User: What surface does this 88-residue minibinder cover on its target, a Kazal-like domain-containing protein from Myxococcia?

Target: MRHRGLCQDPGQASAGAVGASCGVAGAAKCATGLFCKFPSSARCGATNKPGKCQPRPQACTADYDPVCGCDGKTYANACSAQAAGVSIKSKGGCTAP

Starting binder: SFRQTVRQLRAEIARLRATEPGATTYRLRFELFDGREVVVQLNEAYGRRAAERFAEQFLRHEFPGVSRREIDRARRELRRELRALFDR

A model of the two together, with the target as the first chain:
Amino acid sequence: MRHRGLCQDPGQASAGAVGASCGVAGAAKCATGLFCKFPSSARCGATNKPGKCQPRPQACTADYDPVCGCDGKTYANACSAQAAGVSIKSKGGCTAP
Amino acid sequence: SFRQTVRQLRAEIARLRATEPGATTYRLRFELFDGREVVVQLNEAYGRRAAERFAEQFLRHEFPGVSRREIDRARRELRRELRALFDR
């Protein structure tokens, strides 16, 4: 029958919630405690493909297996990058100059 | 250099102890001699073990040519300061 006009479609996430699109123009920021996780094909958003808001890890073992974050900083491990709200650009530390 | 990097690590640990005492999570930020910034998260739940493991793994990874004796000396210095960060 008719919609009540105020129901949301079941597949739409609230802006900034887990699973919401992010990291593209017009998208809301992820809610506190989440970060915008890009798939590897998105190249930190350079391909105009959105990321998805995902929970940040709360604790990390701090093993040294470095990754380069999308912010250009070397993180000791992927968990440390994600805990800082930063998606992974590549394995291995960022290259020096 | 190796000594410069150890000094930067010690300085960052001291800074966090002074500015964020009693925190459950610490984010260490320090610069390698080649300008790369390194970030690591240490958490109270993994406290001393993770911090000691990180220090040894990091120094061995970044300075493979440095003697075991020099690594062990630096590790002991860093362990003392990292314990102070969590144990007070």

Reply: Its second strand pairs with the target strand around Lys73 to Tyr75 and reaches the target helix at Ser80. Its second helix and a neighboring loop cover the target loop from Ala59 to Tyr64. All structures and outcomes here are computed, with no binding measured.

User: Should E62D be considered a downgrade from the start?

Reply: Yes, a large predicted downgrade. Binder Glu62 lies against target Tyr64 and hydrogen-bonds to it. Aspartate keeps the charge but hardly reaches the ring, probably because it is one carbon shorter.

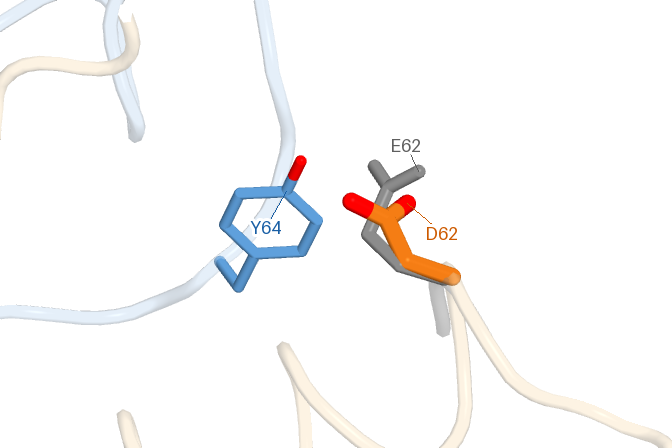
E62D beside target Tyr64, with the old side chain gray, the new one orange and the target blue. These views use one predicted model apiece and draw its polar contacts as dashes; the discussion ignores those that don't recur across predictions.

User: How would you classify the effect of E62Q on binding?

Reply: Sharply decreased, in the prediction. No reliable binding arrangement emerges. Glutamine keeps the length but drops the charge, suggesting that the bond to target Tyr64 needs both reach and a carboxylate.

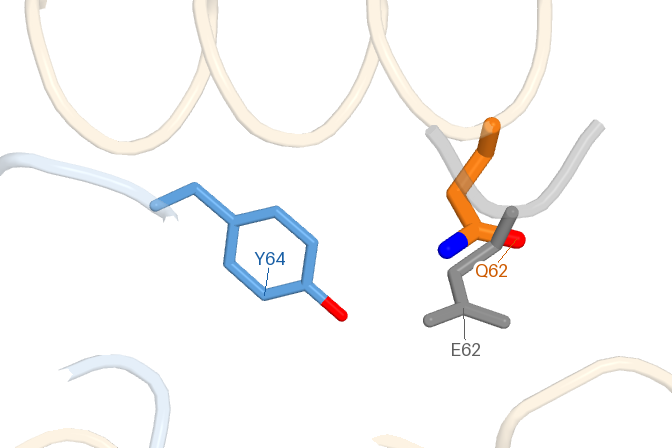
E62Q beside target Tyr64.

User: Does D34P+E37M+V39A+F58Y make it bind better?

Reply: No, predicted binding is far worse, and the binder's placement is uncertain. Methionine cannot keep binder Glu37's salt bridge to target Lys73, and alanine offers target Tyr75 less surface than valine, but no change is isolated.

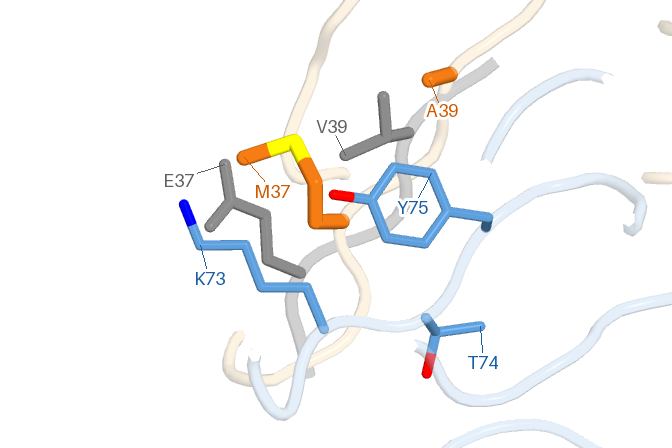
V39A and E37M near target Lys73, Thr74 and Tyr75.

User: Does R36L+V39T+F58L+E62F enhance binding?

Reply: No, it greatly reduces predicted binding, leaving no dependable complex. Phenylalanine cannot hydrogen-bond to target Tyr64 as glutamate does, and threonine adds polarity beside target Tyr75. Either may contribute.

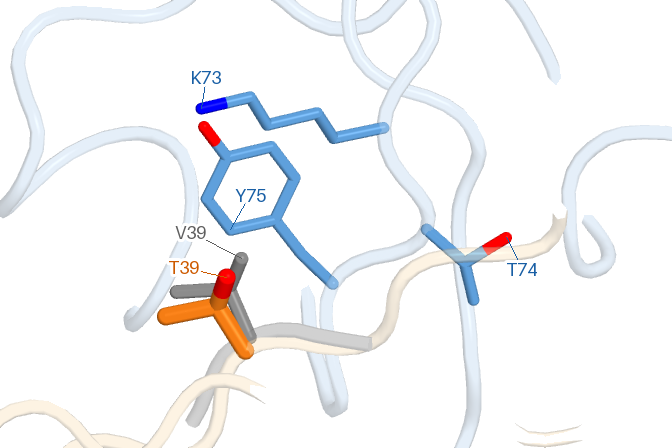
V39T laid onto the earlier design's pose, with target Lys73, Thr74 and Tyr75.

User: Good or bad for binding: F54Y?

Reply: Very bad, as modelled. Binder Phe54 nestles among target Ala62, Tyr64 and Ala76. An added hydroxyl may suit that nonpolar spot poorly, though the mutant's placement is too uncertain to tell.

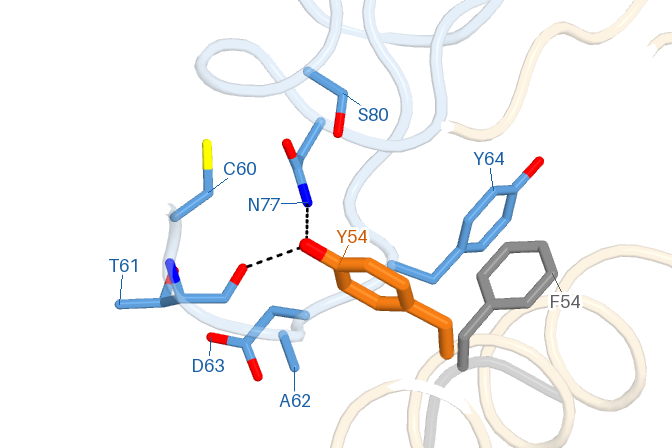
F54Y amid target Cys60 to Tyr64, Asn77 and Ser80.

User: In your opinion, does L9I push affinity up or down?

Reply: Up, by prediction, making this the best design so far. Neither side chain, in the binder's first helix, steadily touches the target. Binder Asn43 gains a hydrogen bond to target Cys60's backbone, perhaps through a small shift in the fold.

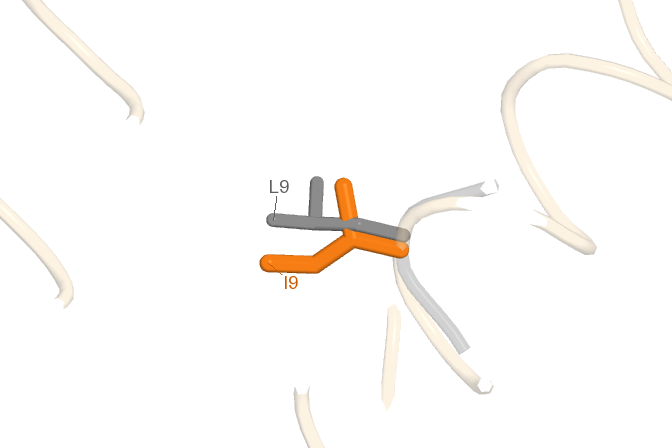
L9I, with no target residue close enough to draw.

User: Is adding D34E+F58L a downgrade from that design?

Reply: Yes, a predicted downgrade. Binder loop residue 34 trades its contact with target Ala96 for a graze of Pro97. Binder Leu58 still meets target Tyr64, though possibly less snugly than an aromatic ring.

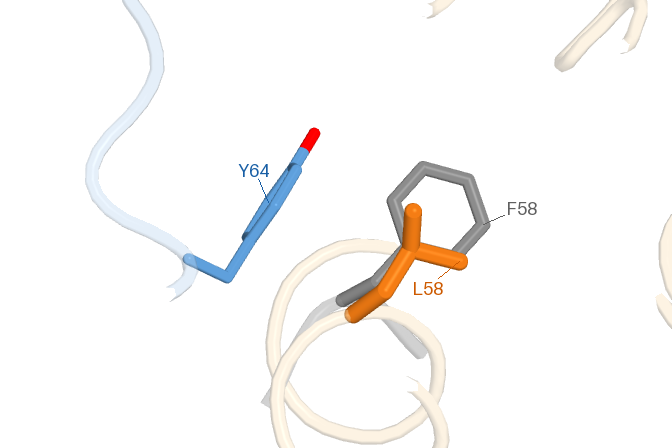
F58L beside target Tyr64.

User: Is binding increased, decreased or unchanged with F2L+N43D?

Reply: Increased, as computed, so both changes carry forward. Binder residue 2 has no steady target contact either way. Binder Asp43, like the asparagine, touches target Ala59 and hydrogen-bonds to Cys60's backbone, so the contacts leave the gain unexplained.

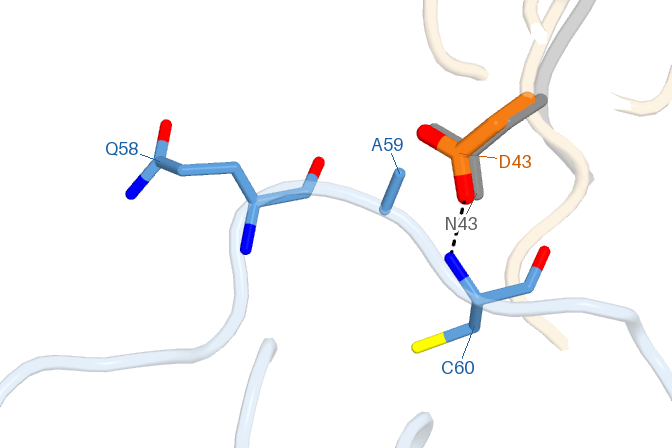
N43D near target Gln58, Ala59 and Cys60.

User: Does V39W+A50S+F54V+Q57I bind any better?

Reply: No, it is expected to bind far worse, and no trustworthy arrangement appears. Tryptophan may crowd the target strand, valine removes binder Phe54's ring, and isoleucine cannot reproduce binder Gln57's hydrogen bond to target Tyr64's backbone. Their effects cannot be separated.

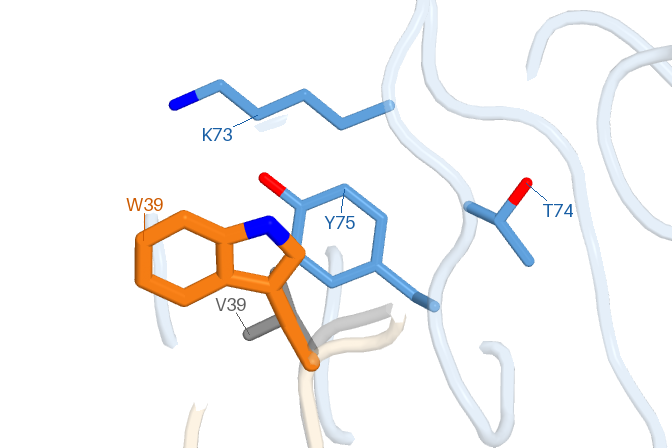
V39W near target Lys73, Thr74 and Tyr75.

User: Does D72R enhance binding?

Reply: No, predicted binding is essentially unaltered, and the change is not kept. This position in the binder's third helix makes no lasting target contact with either charge.

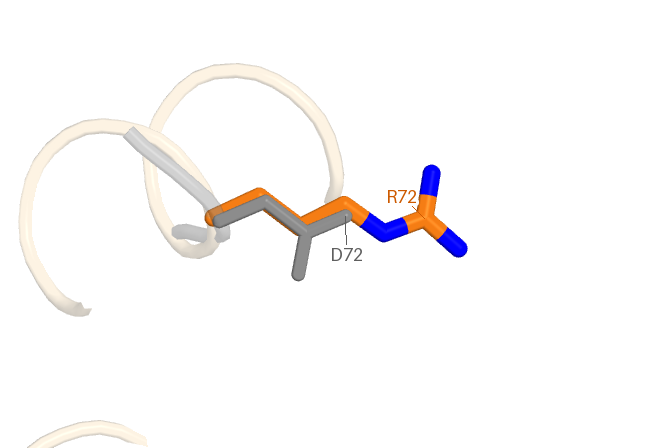
D72R, with no target residue near enough to show.

User: Is V39I+D43A good or bad for binding?

Reply: Bad, the prediction says. Binder Ile39 preserves the strand pairing, but Ala43 loses the hydrogen bond to target Cys60. Although binder Gln41 picks up a bond there, binder Glu37 loses its salt bridge to target Lys73, and binder Arg27 its bond to target Ala83.

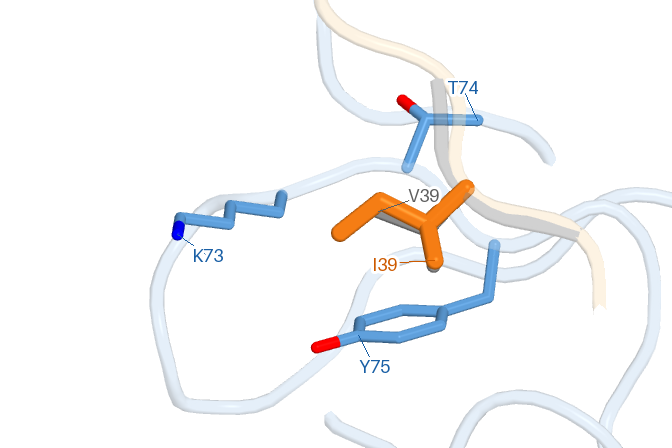
V39I near target Lys73, Thr74 and Tyr75.

User: Which way does Q4R+Q8R+E44A+L82F push affinity?

Reply: Up, as modelled, and this mutant becomes the best design so far. The changes lie in the binder's first helix, a loop and the third helix. None steadily touches the target before or after, so contacts offer no explanation.

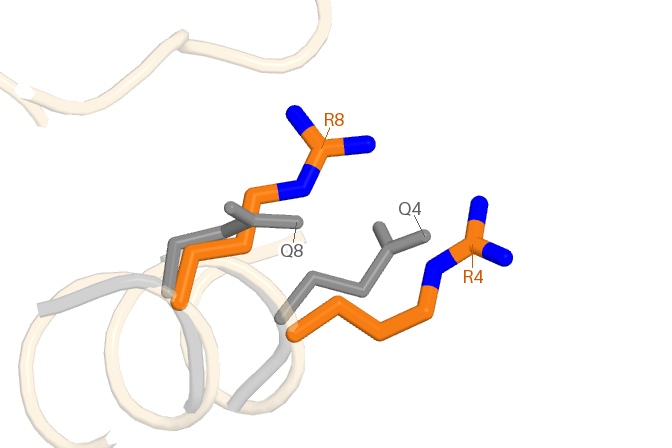
Q4R and Q8R, with no target residue close enough to draw.

User: Should E37Y+F54Y count as a downgrade from that?

Reply: Yes, a large predicted one, with no convincing complex. It removes a negative charge beside target Lys73 and repeats F54Y, which alone already harms the starting design's prediction.

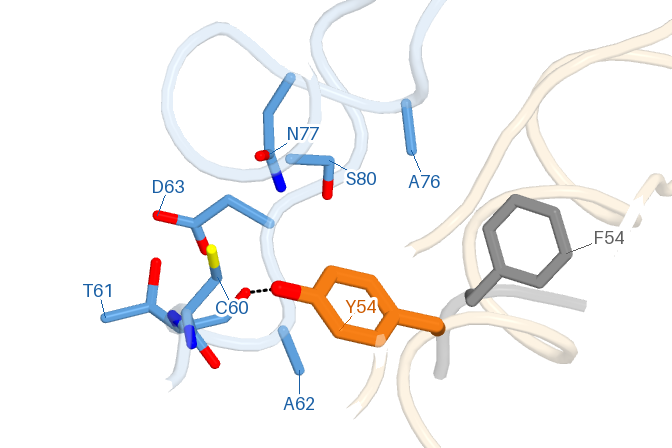
F54Y amid target Cys60 to Asp63, Ala76, Asn77 and Ser80.

User: Classify the effect of D43Q+F58Y on binding.

Reply: Greatly decreased, by prediction. Binder Gln43 still touches target Ala59 but loses the bond to Cys60, perhaps because it is too long. Binder Tyr58 stays against target Tyr64, while three contacts along the binder's second strand disappear. Either change could be responsible.

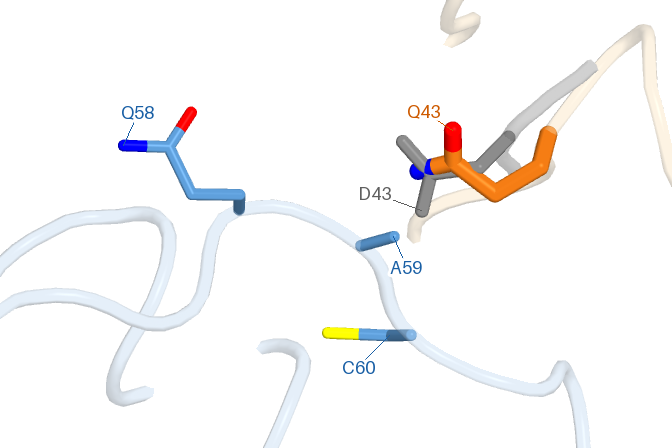
D43Q near target Gln58, Ala59 and Cys60.

User: Does Q41R+F54Y make it bind better?

Reply: No, computed binding is far worse. Binder residue 41 swaps a hydrogen bond with target Ser80 for one to Gln58's backbone, and binder Tyr54 gains one to target Asn77. However, binder Asp43 and Tyr46 leave target Ala59, and binder Val40 leaves target Ala62. The new bonds apparently do not repay the lost packing.

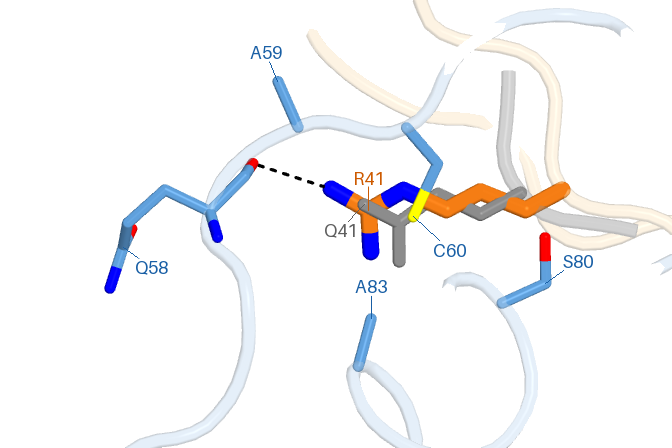
Q41R among target Gln58, Ala59, Cys60, Ser80 and Ala83.

User: Does F33D+Y46D+D72R+A84L enhance binding?

Reply: No, it reduces predicted binding. Binder Tyr46 spreads over target Ala59, Cys60 and Thr61, and the small, charged aspartate loses those contacts. That is a plausible cause, although the other three changes, outside the interface, could affect the fold.

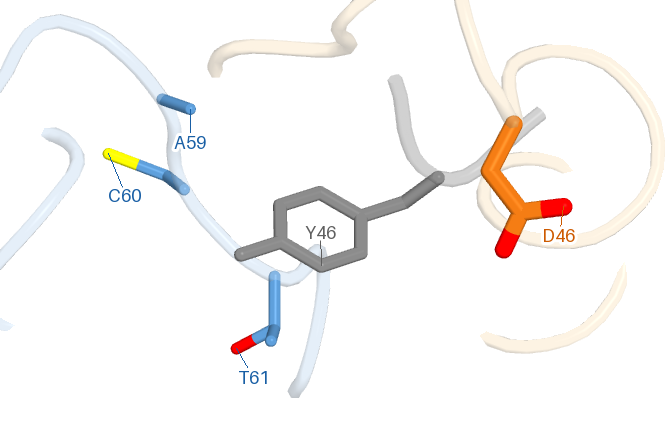
Y46D near target Ala59, Cys60 and Thr61.

User: Good or bad: D34E+E37D+Q41L+F58E?

Reply: Very bad for predicted binding, with the binder's position unresolved. All four original residues touch the target. Putting a charge in place of the ring against target Tyr64 may be costly, but it is not tested alone.

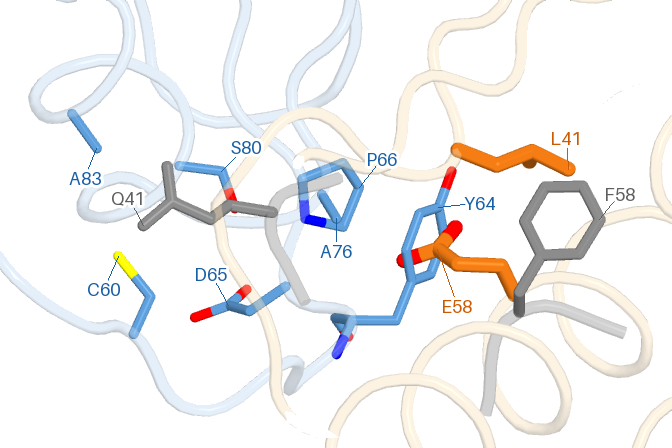
Q41L and F58E laid onto the earlier design's pose, with target residues including Cys60, Tyr64 and Ser80.

User: Does R27D move affinity up or down?

Reply: Far down, as predicted. Arg27, on the binder's first strand, rests on target Ala84 and hydrogen-bonds to Ala83's backbone. Aspartate loses both contacts, presumably because it is short and cannot donate that bond.

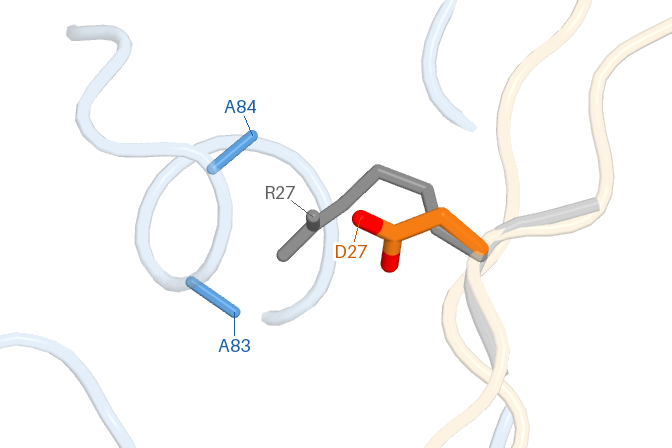
R27D near target Ala83 and Ala84.

User: Which design is best overall?

Reply: The one carrying F2L+Q4R+Q8R+L9I+N43D+E44A+L82F. It is predicted to be far better than the start, with a confidently modelled interface.

Final binder: SLRRTVRRIRAEIARLRATEPGATTYRLRFELFDGREVVVQLDAAYGRRAAERFAEQFLRHEFPGVSRREIDRARRELRREFRALFDR

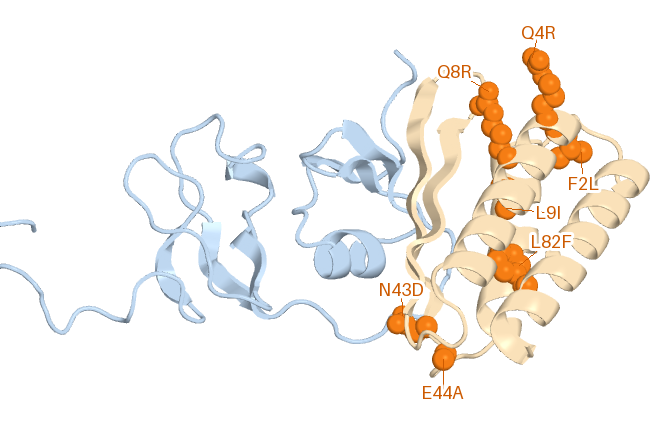
The final complex, with the target pale blue, the binder pale orange and side chains that differ from the start as orange spheres.

User: What does this target want from a binder?

Reply: The predictions favor a binder strand paired with target Thr74 and Ala76, carrying Glu37 and a compact, nonpolar Val39 beside target Lys73. They favor surrounding target Tyr64 with the rings of binder Phe54, Phe58 and His61, plus hydrogen bonds from Gln57 and the long, acidic Glu62. Binder Arg27 and Gln41 hold the target helix, while aromatic Tyr46 and a short, polar residue 43 meet the target loop around Cys60.

The firmest lessons come from single changes, where the predictions disfavor shortening or neutralizing binder Glu62, adding a hydroxyl to Phe54, or replacing Arg27 with aspartate. The other preferences rest on contacts or combined changes and are less certain. Every predicted gain keeps the interface side chains nearly intact and includes changes away from the target.